# Mutating a nanobody against a bacterial cyclase/dehydrase

The target, a bacterial cyclase/dehydrase: MRIEAPVERCFDLARCVEVHLLGTERTGEEAVGGVVTGLIGAGEWVRWRAKHLGVRQELTSRITGFERPAYFQDTMEEGAFRFMQHDHFFRTLADGATEMRDRFCFSAPVPVVGWIVERVFLRGYMERFLLRRNEILKEVAEGDGWRAVLGDRTALG

The starting nanobody, numbered sequentially along its chain: QLQLVESGGGLVQPGGSLRLSCEASGFTFDDYDDYWYRQAPGKQRELVAFITDDGRIFYADSVKGRFTISRDNAKNTVYLQMNSLRPEDTAIYYCAKIPRSGIIDDPYWGKGTPVTVSS

All structures and outcomes here are computed predictions, with no laboratory measurement behind them.

## D54Y/I98E

The starting nanobody is the first reference, the best design so far. D54Y/I98E replaces its Asp54, salt-bridged to target Arg91, and Ile98, which rests against target Arg103. The pair greatly hurts predicted binding and is dropped. No reliable pose emerges, so contacts cannot tell which mutation is responsible.

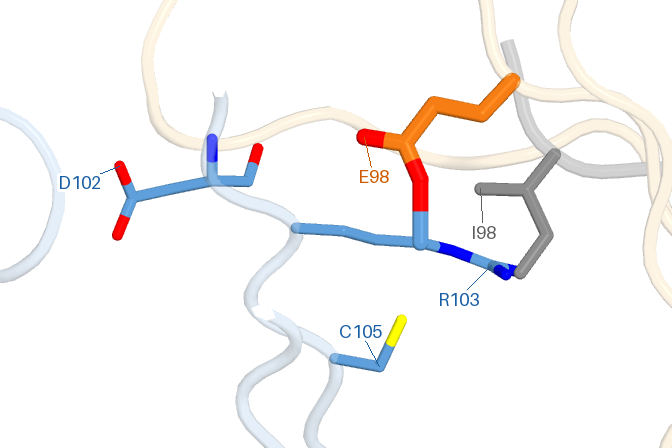
I98E near target Asp102, Arg103 and Cys105, with the old side chain gray, the new one orange and target residues blue. Here and below, any dashes link polar atoms that lie close in one sampled model; the text goes by what most predictions agree on, which may be fewer bonds.

## D33Q/R100D

Binder Asp33 forms salt bridges with target Arg101 and Arg103, while binder Arg100 pairs with target Glu99 and lies against the like-charged Arg101. Carrying D33Q/R100D, the binder is impaired in modelled binding relative to the reference.

The new Asp100 bridges both target arginines, and Gln33 hydrogen-bonds to target Arg103, but binder Tyr35 loses its own bond to that residue. Acid at position 100 apparently does not repay what is given up.

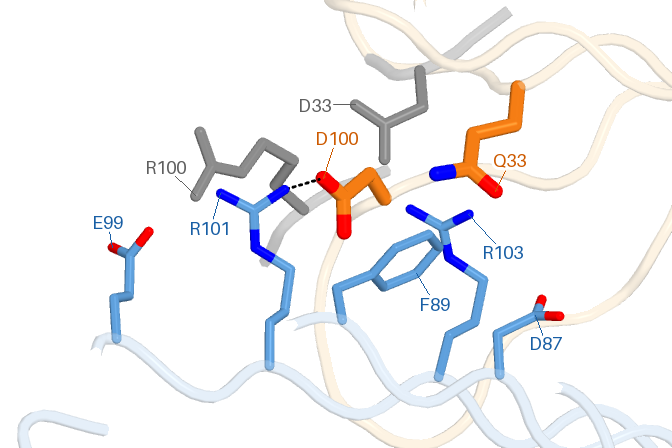
D33Q and R100D with target Phe89, Glu99, Arg101 and Arg103.

## F50W/D54W

In CDR2, Phe50 lies against target Tyr71 and Phe89, and Asp54 pairs with target Arg91. The predicted affinity of the F50W/D54W design comes out far behind the reference. Its placement is uncertain, so crowding by the bulky indole rings is only a possible explanation.

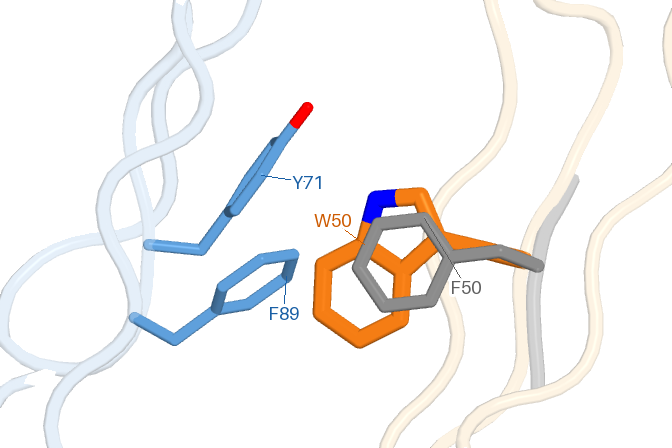
F50W beside target Tyr71 and Phe89.

## R56N/I98V

Binder Arg56 hydrogen-bonds to the backbone of target Ala70 and Phe90, and binder Ile98 touches target Arg103. In prediction, R56N/I98V performs on par with the reference, which stays in place.

Val98 still meets target Arg103, but Asn56 finds no lasting partner. The pose shifts, binder Asp54 loses its salt bridge, and CDR3 gains backbone hydrogen bonds that may offset the losses.

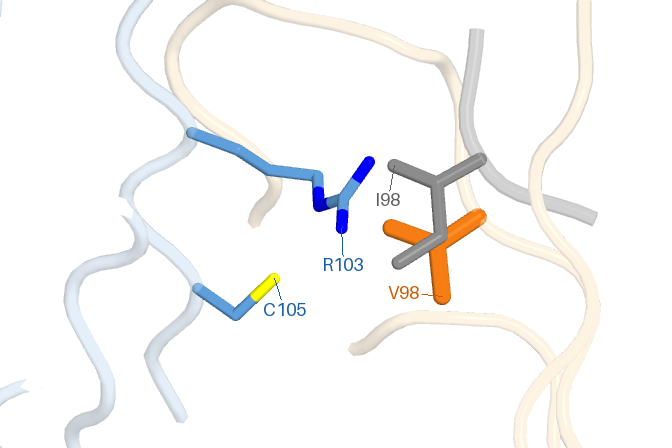
I98V beside target Arg103 and Cys105.

## D54T/R56K

These mutations replace the binder's Asp54, partner of target Arg91, and Arg56, which bonds to the neighboring target backbone. D54T/R56K makes for a worse predicted binder than the reference. No dependable pose is available to explain the decline.

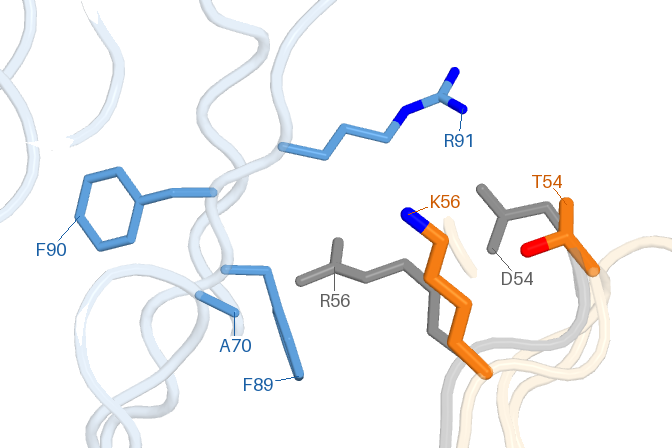
D54T and R56K with target Ala70, Phe89, Phe90 and Arg91.

## G102Q/D105E

In CDR3, Gly102 only grazes target Asp102, while Asp105 pairs with target Arg103 and bonds backbone to backbone with target Phe104. The G102Q/D105E design is expected to bind more strongly than the reference, and takes its place.

Binder Gln102 hydrogen-bonds to target Asp102, touches Leu130 and takes over the backbone pairing with Phe104. Binder Glu105 reaches target Phe106 and forms a salt bridge with Arg119, while binder Ile103 gains contact with target Phe106, Arg123 and Met126. The longer side chains probably help reseat the loop, though their contributions cannot be separated.

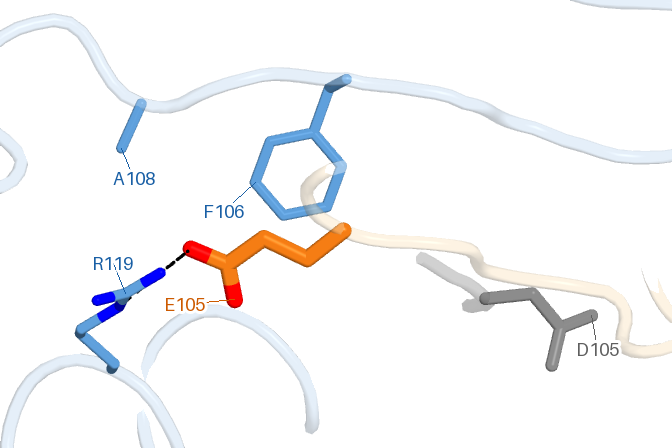
D105E with target Phe106, Ala108 and Arg119, the old binder laid onto the new pose.

## I103L/E105S

Binder Ile103 now sits among target Phe106, Arg123, Met126, Glu127 and Leu130, and binder Glu105 pairs with target Arg119. When binding is modelled for I103L/E105S, the mutations hurt it.

Leu103 and Ser105 both bond to the backbone of target Phe104, and binder Gln102 loses its hydrogen bonds. Serine cannot replace the salt bridge, which plausibly contributes to the loss.

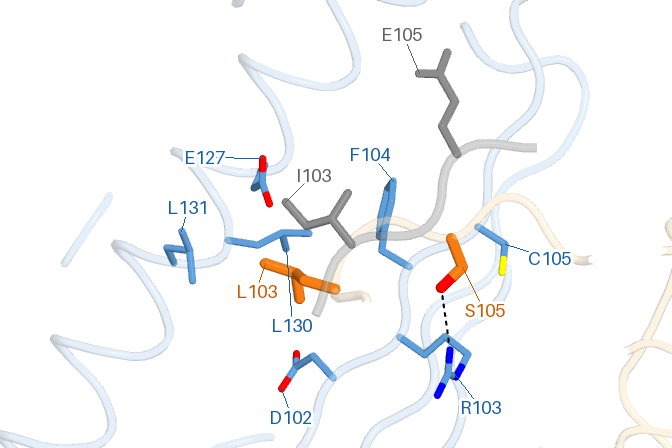
I103L and E105S with target Arg103, Phe104, Glu127 and Leu130, the old binder laid onto the new pose.

## P99V/R100S

Binder Pro99 just brushes target Arg103, and binder Arg100 lies against target Arg101 despite their like charges. With P99V/R100S, the binder is impaired in predicted binding relative to the reference.

Both new side chains make only glancing contact. Lost arginine packing, or a loop no longer stiffened by proline, may outweigh any relief of repulsion.

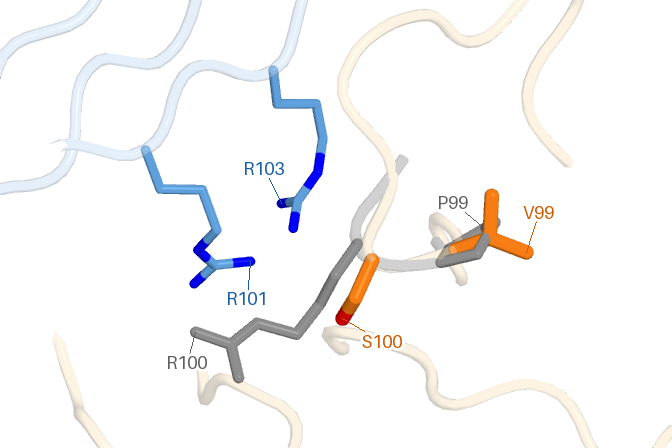
P99V and R100S beside target Arg101 and Arg103.

## R56F/Q102A

Binder Arg56 bonds to the backbone of target Phe90, and binder Gln102 engages target Asp102, Phe104 and Leu130. The computed affinity of R56F/Q102A comes out about even with the reference, and the pair is not kept.

Phe56 settles against target Ala70 and Tyr71, while Ala102 retains the backbone bond to target Phe104. The glutamine side chain may be dispensable, or the new aromatic contact may mask its loss.

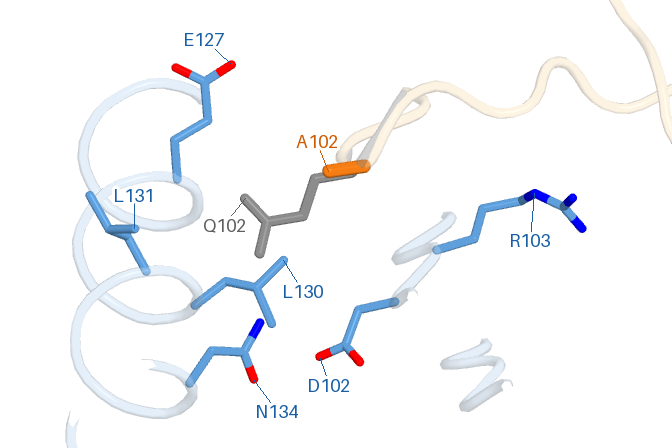
Q102A with target Asp102, Arg103, Glu127 and Leu130.

## Y35K/I98G

Binder Tyr35 hydrogen-bonds to target Asp87 and Arg103, and binder Ile98 covers target Arg103 and Cys105. In prediction, Y35K/I98G performs far worse than the reference.

No trustworthy pose results. A likely difficulty is that lysine brings positive charge toward target Arg103 just as glycine strips away the packing around it.

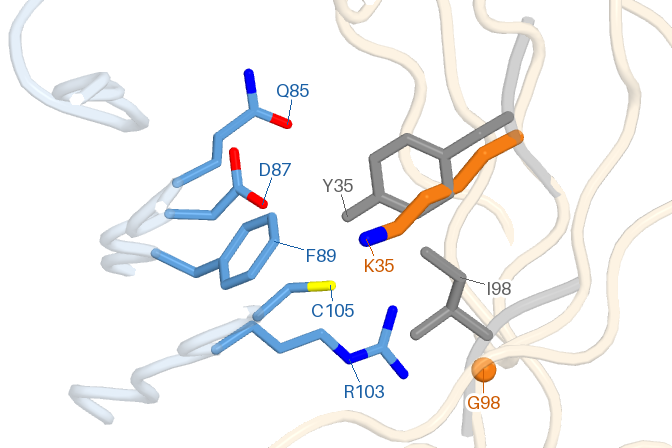
Y35K and I98G with target Gln85, Asp87, Arg103 and Cys105.

## F58I/D106Q

Binder Phe58 rests on target Glu67, Ala70 and Tyr71. Binder Asp106 forms salt bridges with target Arg82 and Arg119 and hydrogen-bonds to Ser107. F58I/D106Q makes for a worse modelled binder than the reference.

Ile58 keeps most of the ring's partners, but Gln106 retains only a backbone bond to target Phe106. The missing charge is a plausible cause, although reduced packing may also matter.

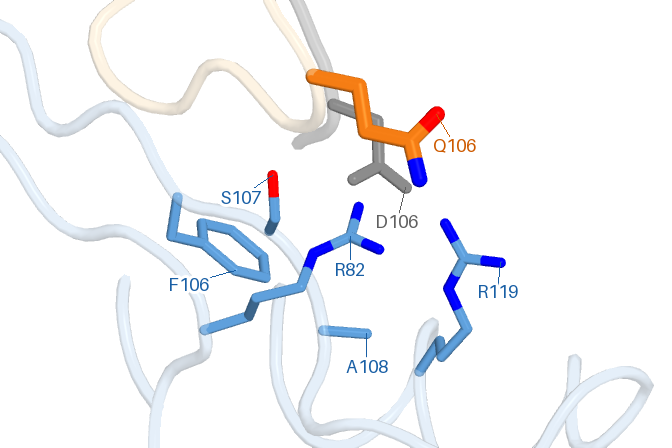
D106Q with target Arg82, Phe106, Ser107 and Arg119.

## D30G/F50I

Binder Asp30 has no persistent contact with the target, whereas binder Phe50 touches target Tyr71 and Phe89. The D30G/F50I design is expected to show stronger binding than the reference, and is carried forward.

Gly30 likewise has no steady partner. Ile50 keeps target Tyr71, binder Thr52 picks up target Phe89, and the backbone of binder Pro99 regains a bond to target Arg103, though binder Gln102 loses its hydrogen bonds. The smaller residue at 50 may let the surfaces settle together, but glycine could also act indirectly through CDR1.

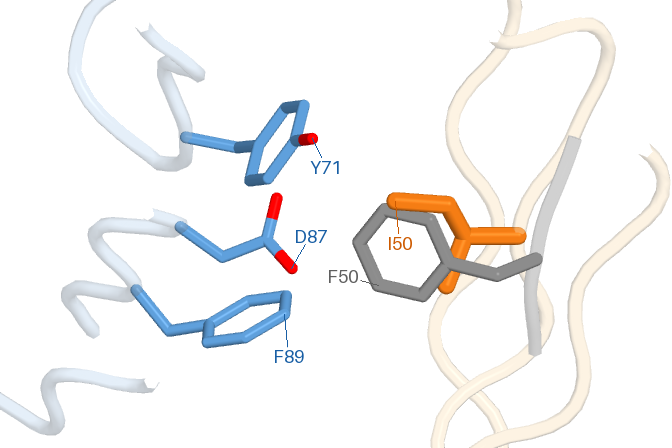
F50I with target Tyr71, Asp87 and Phe89.

## I103L/I104V

In this reference, binder Ile103 touches target Asp102, Glu127 and Leu130, while binder Ile104 lies between target Phe104 and Phe106 and the helix bearing Arg123 and Met126. Evaluated together, I103L/I104V helps predicted binding and gives the new reference.

Leu103 takes over that space between strand and helix. Val104 lies along target Arg103 and Cys105, pairing its backbone with target Phe104 and Phe106. Valine's preference for extended strands may suit this arrangement. Since I103L also appears in a losing design with E105S, leucine alone does not ensure a gain.

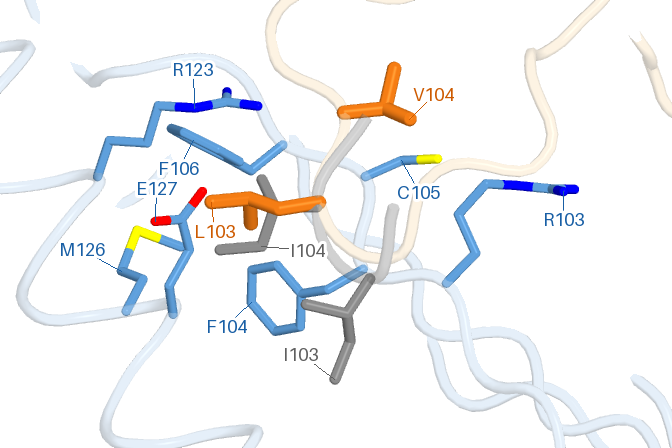
I103L and I104V with target Phe104, Cys105, Phe106, Arg123 and Met126.

## Y35E/T52L

Binder Tyr35 both touches and hydrogen-bonds to target Asp87 and Arg103, and binder Thr52 meets target Phe89. Carrying Y35E/T52L, the binder is impaired in computed binding relative to the reference.

Glu35 forms a salt bridge with target Arg103 and Leu52 still reaches target Phe89, but the pose shifts and the bond to target Asp87 disappears. Tyrosine probably suits this mixed-charge patch because it can engage both partners, whereas glutamate or lysine would repel one.

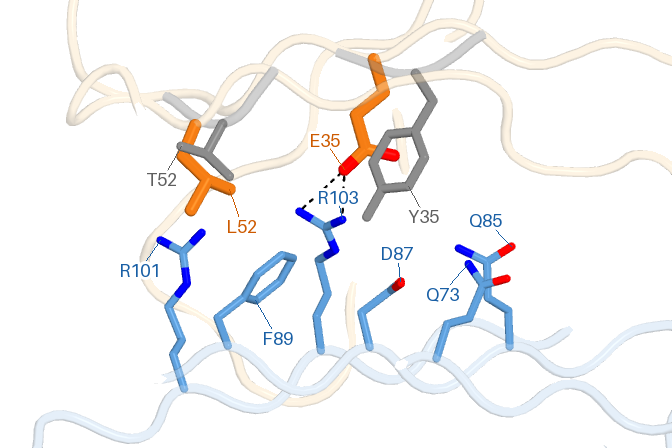
Y35E and T52L with target Gln85, Asp87, Phe89 and Arg103.

## R56E/L103I

Binder Arg56 bonds to the backbone of target Phe90 and leans on Arg91, while binder Leu103 fills the space between target strand and helix. The predicted affinity of R56E/L103I comes out behind the reference.

Glu56 scarcely reaches target Arg91 despite their opposite charges, and Ile103 touches only target Glu127 and Leu130. Other replacements at 56 appear in neutral designs, so poorer packing at 103 is a reasonable suspect, though an acid at 56 may carry its own cost.

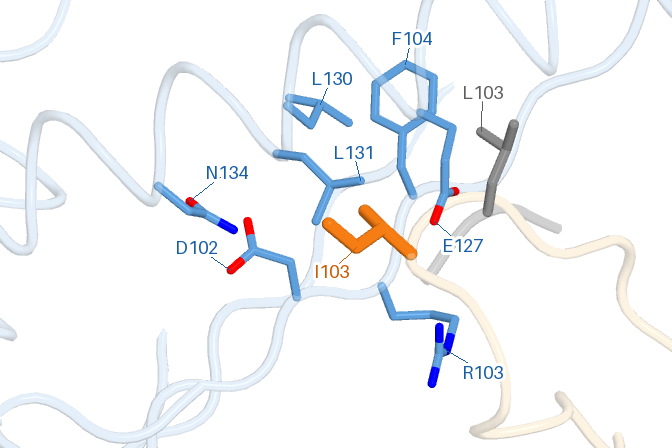
L103I with target Phe104, Glu127, Leu130 and Leu131.

## D33S/E105D

Binder Asp33 bridges target Arg101 and Arg103, and binder Glu105 touches target Phe106 and pairs with Arg119. In prediction, D33S/E105D performs worse than the reference and is dropped.

Ser33 hardly meets target Arg103, and Asp105 makes only a backbone bond to target Phe104. A new salt bridge from binder Asp53 to target Arg101 apparently fails to make up for those lost.

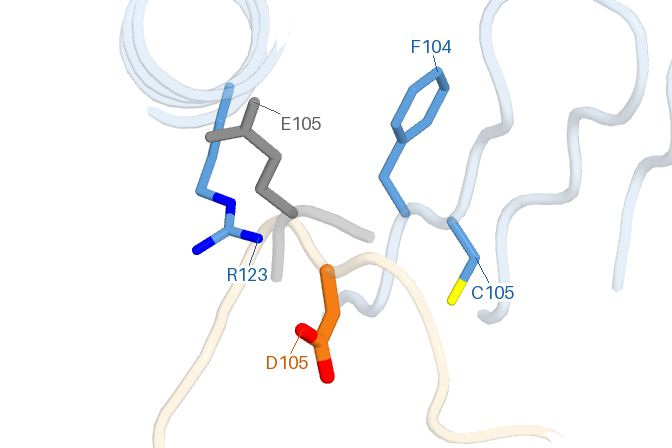
E105D with target Phe104, Cys105 and Arg123, the old binder laid onto the new pose.

## D30G/F50I/G102Q/I103L/I104V/D105E

The best design overall combines these mutations: QLQLVESGGGLVQPGGSLRLSCEASGFTFGDYDDYWYRQAPGKQRELVAIITDDGRIFYADSVKGRFTISRDNAKNTVYLQMNSLRPEDTAIYYCAKIPRSQLVEDPYWGKGTPVTVSS

Its predicted binding is far better than that of the starting nanobody, and its interface is modelled with confidence.

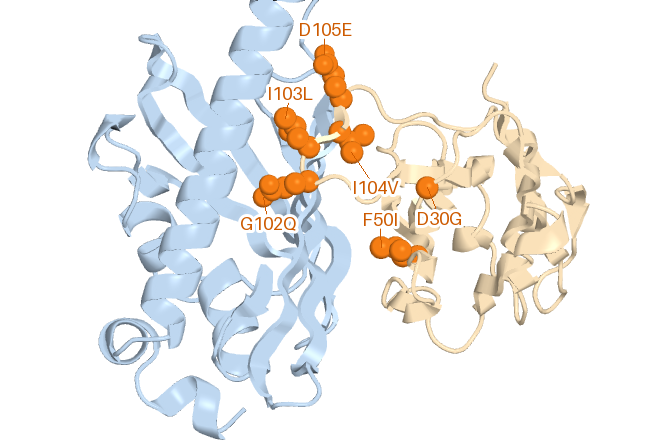
The final complex, with the target pale blue, the binder pale orange and side chains that differ from the start as orange spheres.

## What the target wants from a binder

Because mutations come in pairs, preferences at single positions remain inferences. The predictions favor a CDR3 that pairs with the target backbone at Phe104 and Phe106, with binder Leu103 tucked toward the helix and Val104 along the strand. They favor acids facing target arginines: binder Asp33 for Arg101 and Arg103, and the long Glu105 for Arg119. Binder Asp106, Pro99 and Arg100 also appear worth keeping.

Around target Arg103, the preferred binder residues are tyrosine at 35 and a branched aliphatic residue at 98. Over target Tyr71 and Phe89, they are the compact Ile50 and Thr52 with the aromatic Phe58. Binder position 56 seems more permissive.

The predictions argue against charge at binder position 35, glycine or glutamate at 98, tryptophan at 50, and shortening or neutralizing the interface acids. Replacing binder Asp54 also looks risky: its salt bridge can lapse without evident cost, yet every design that mutates it lacks a reliable pose.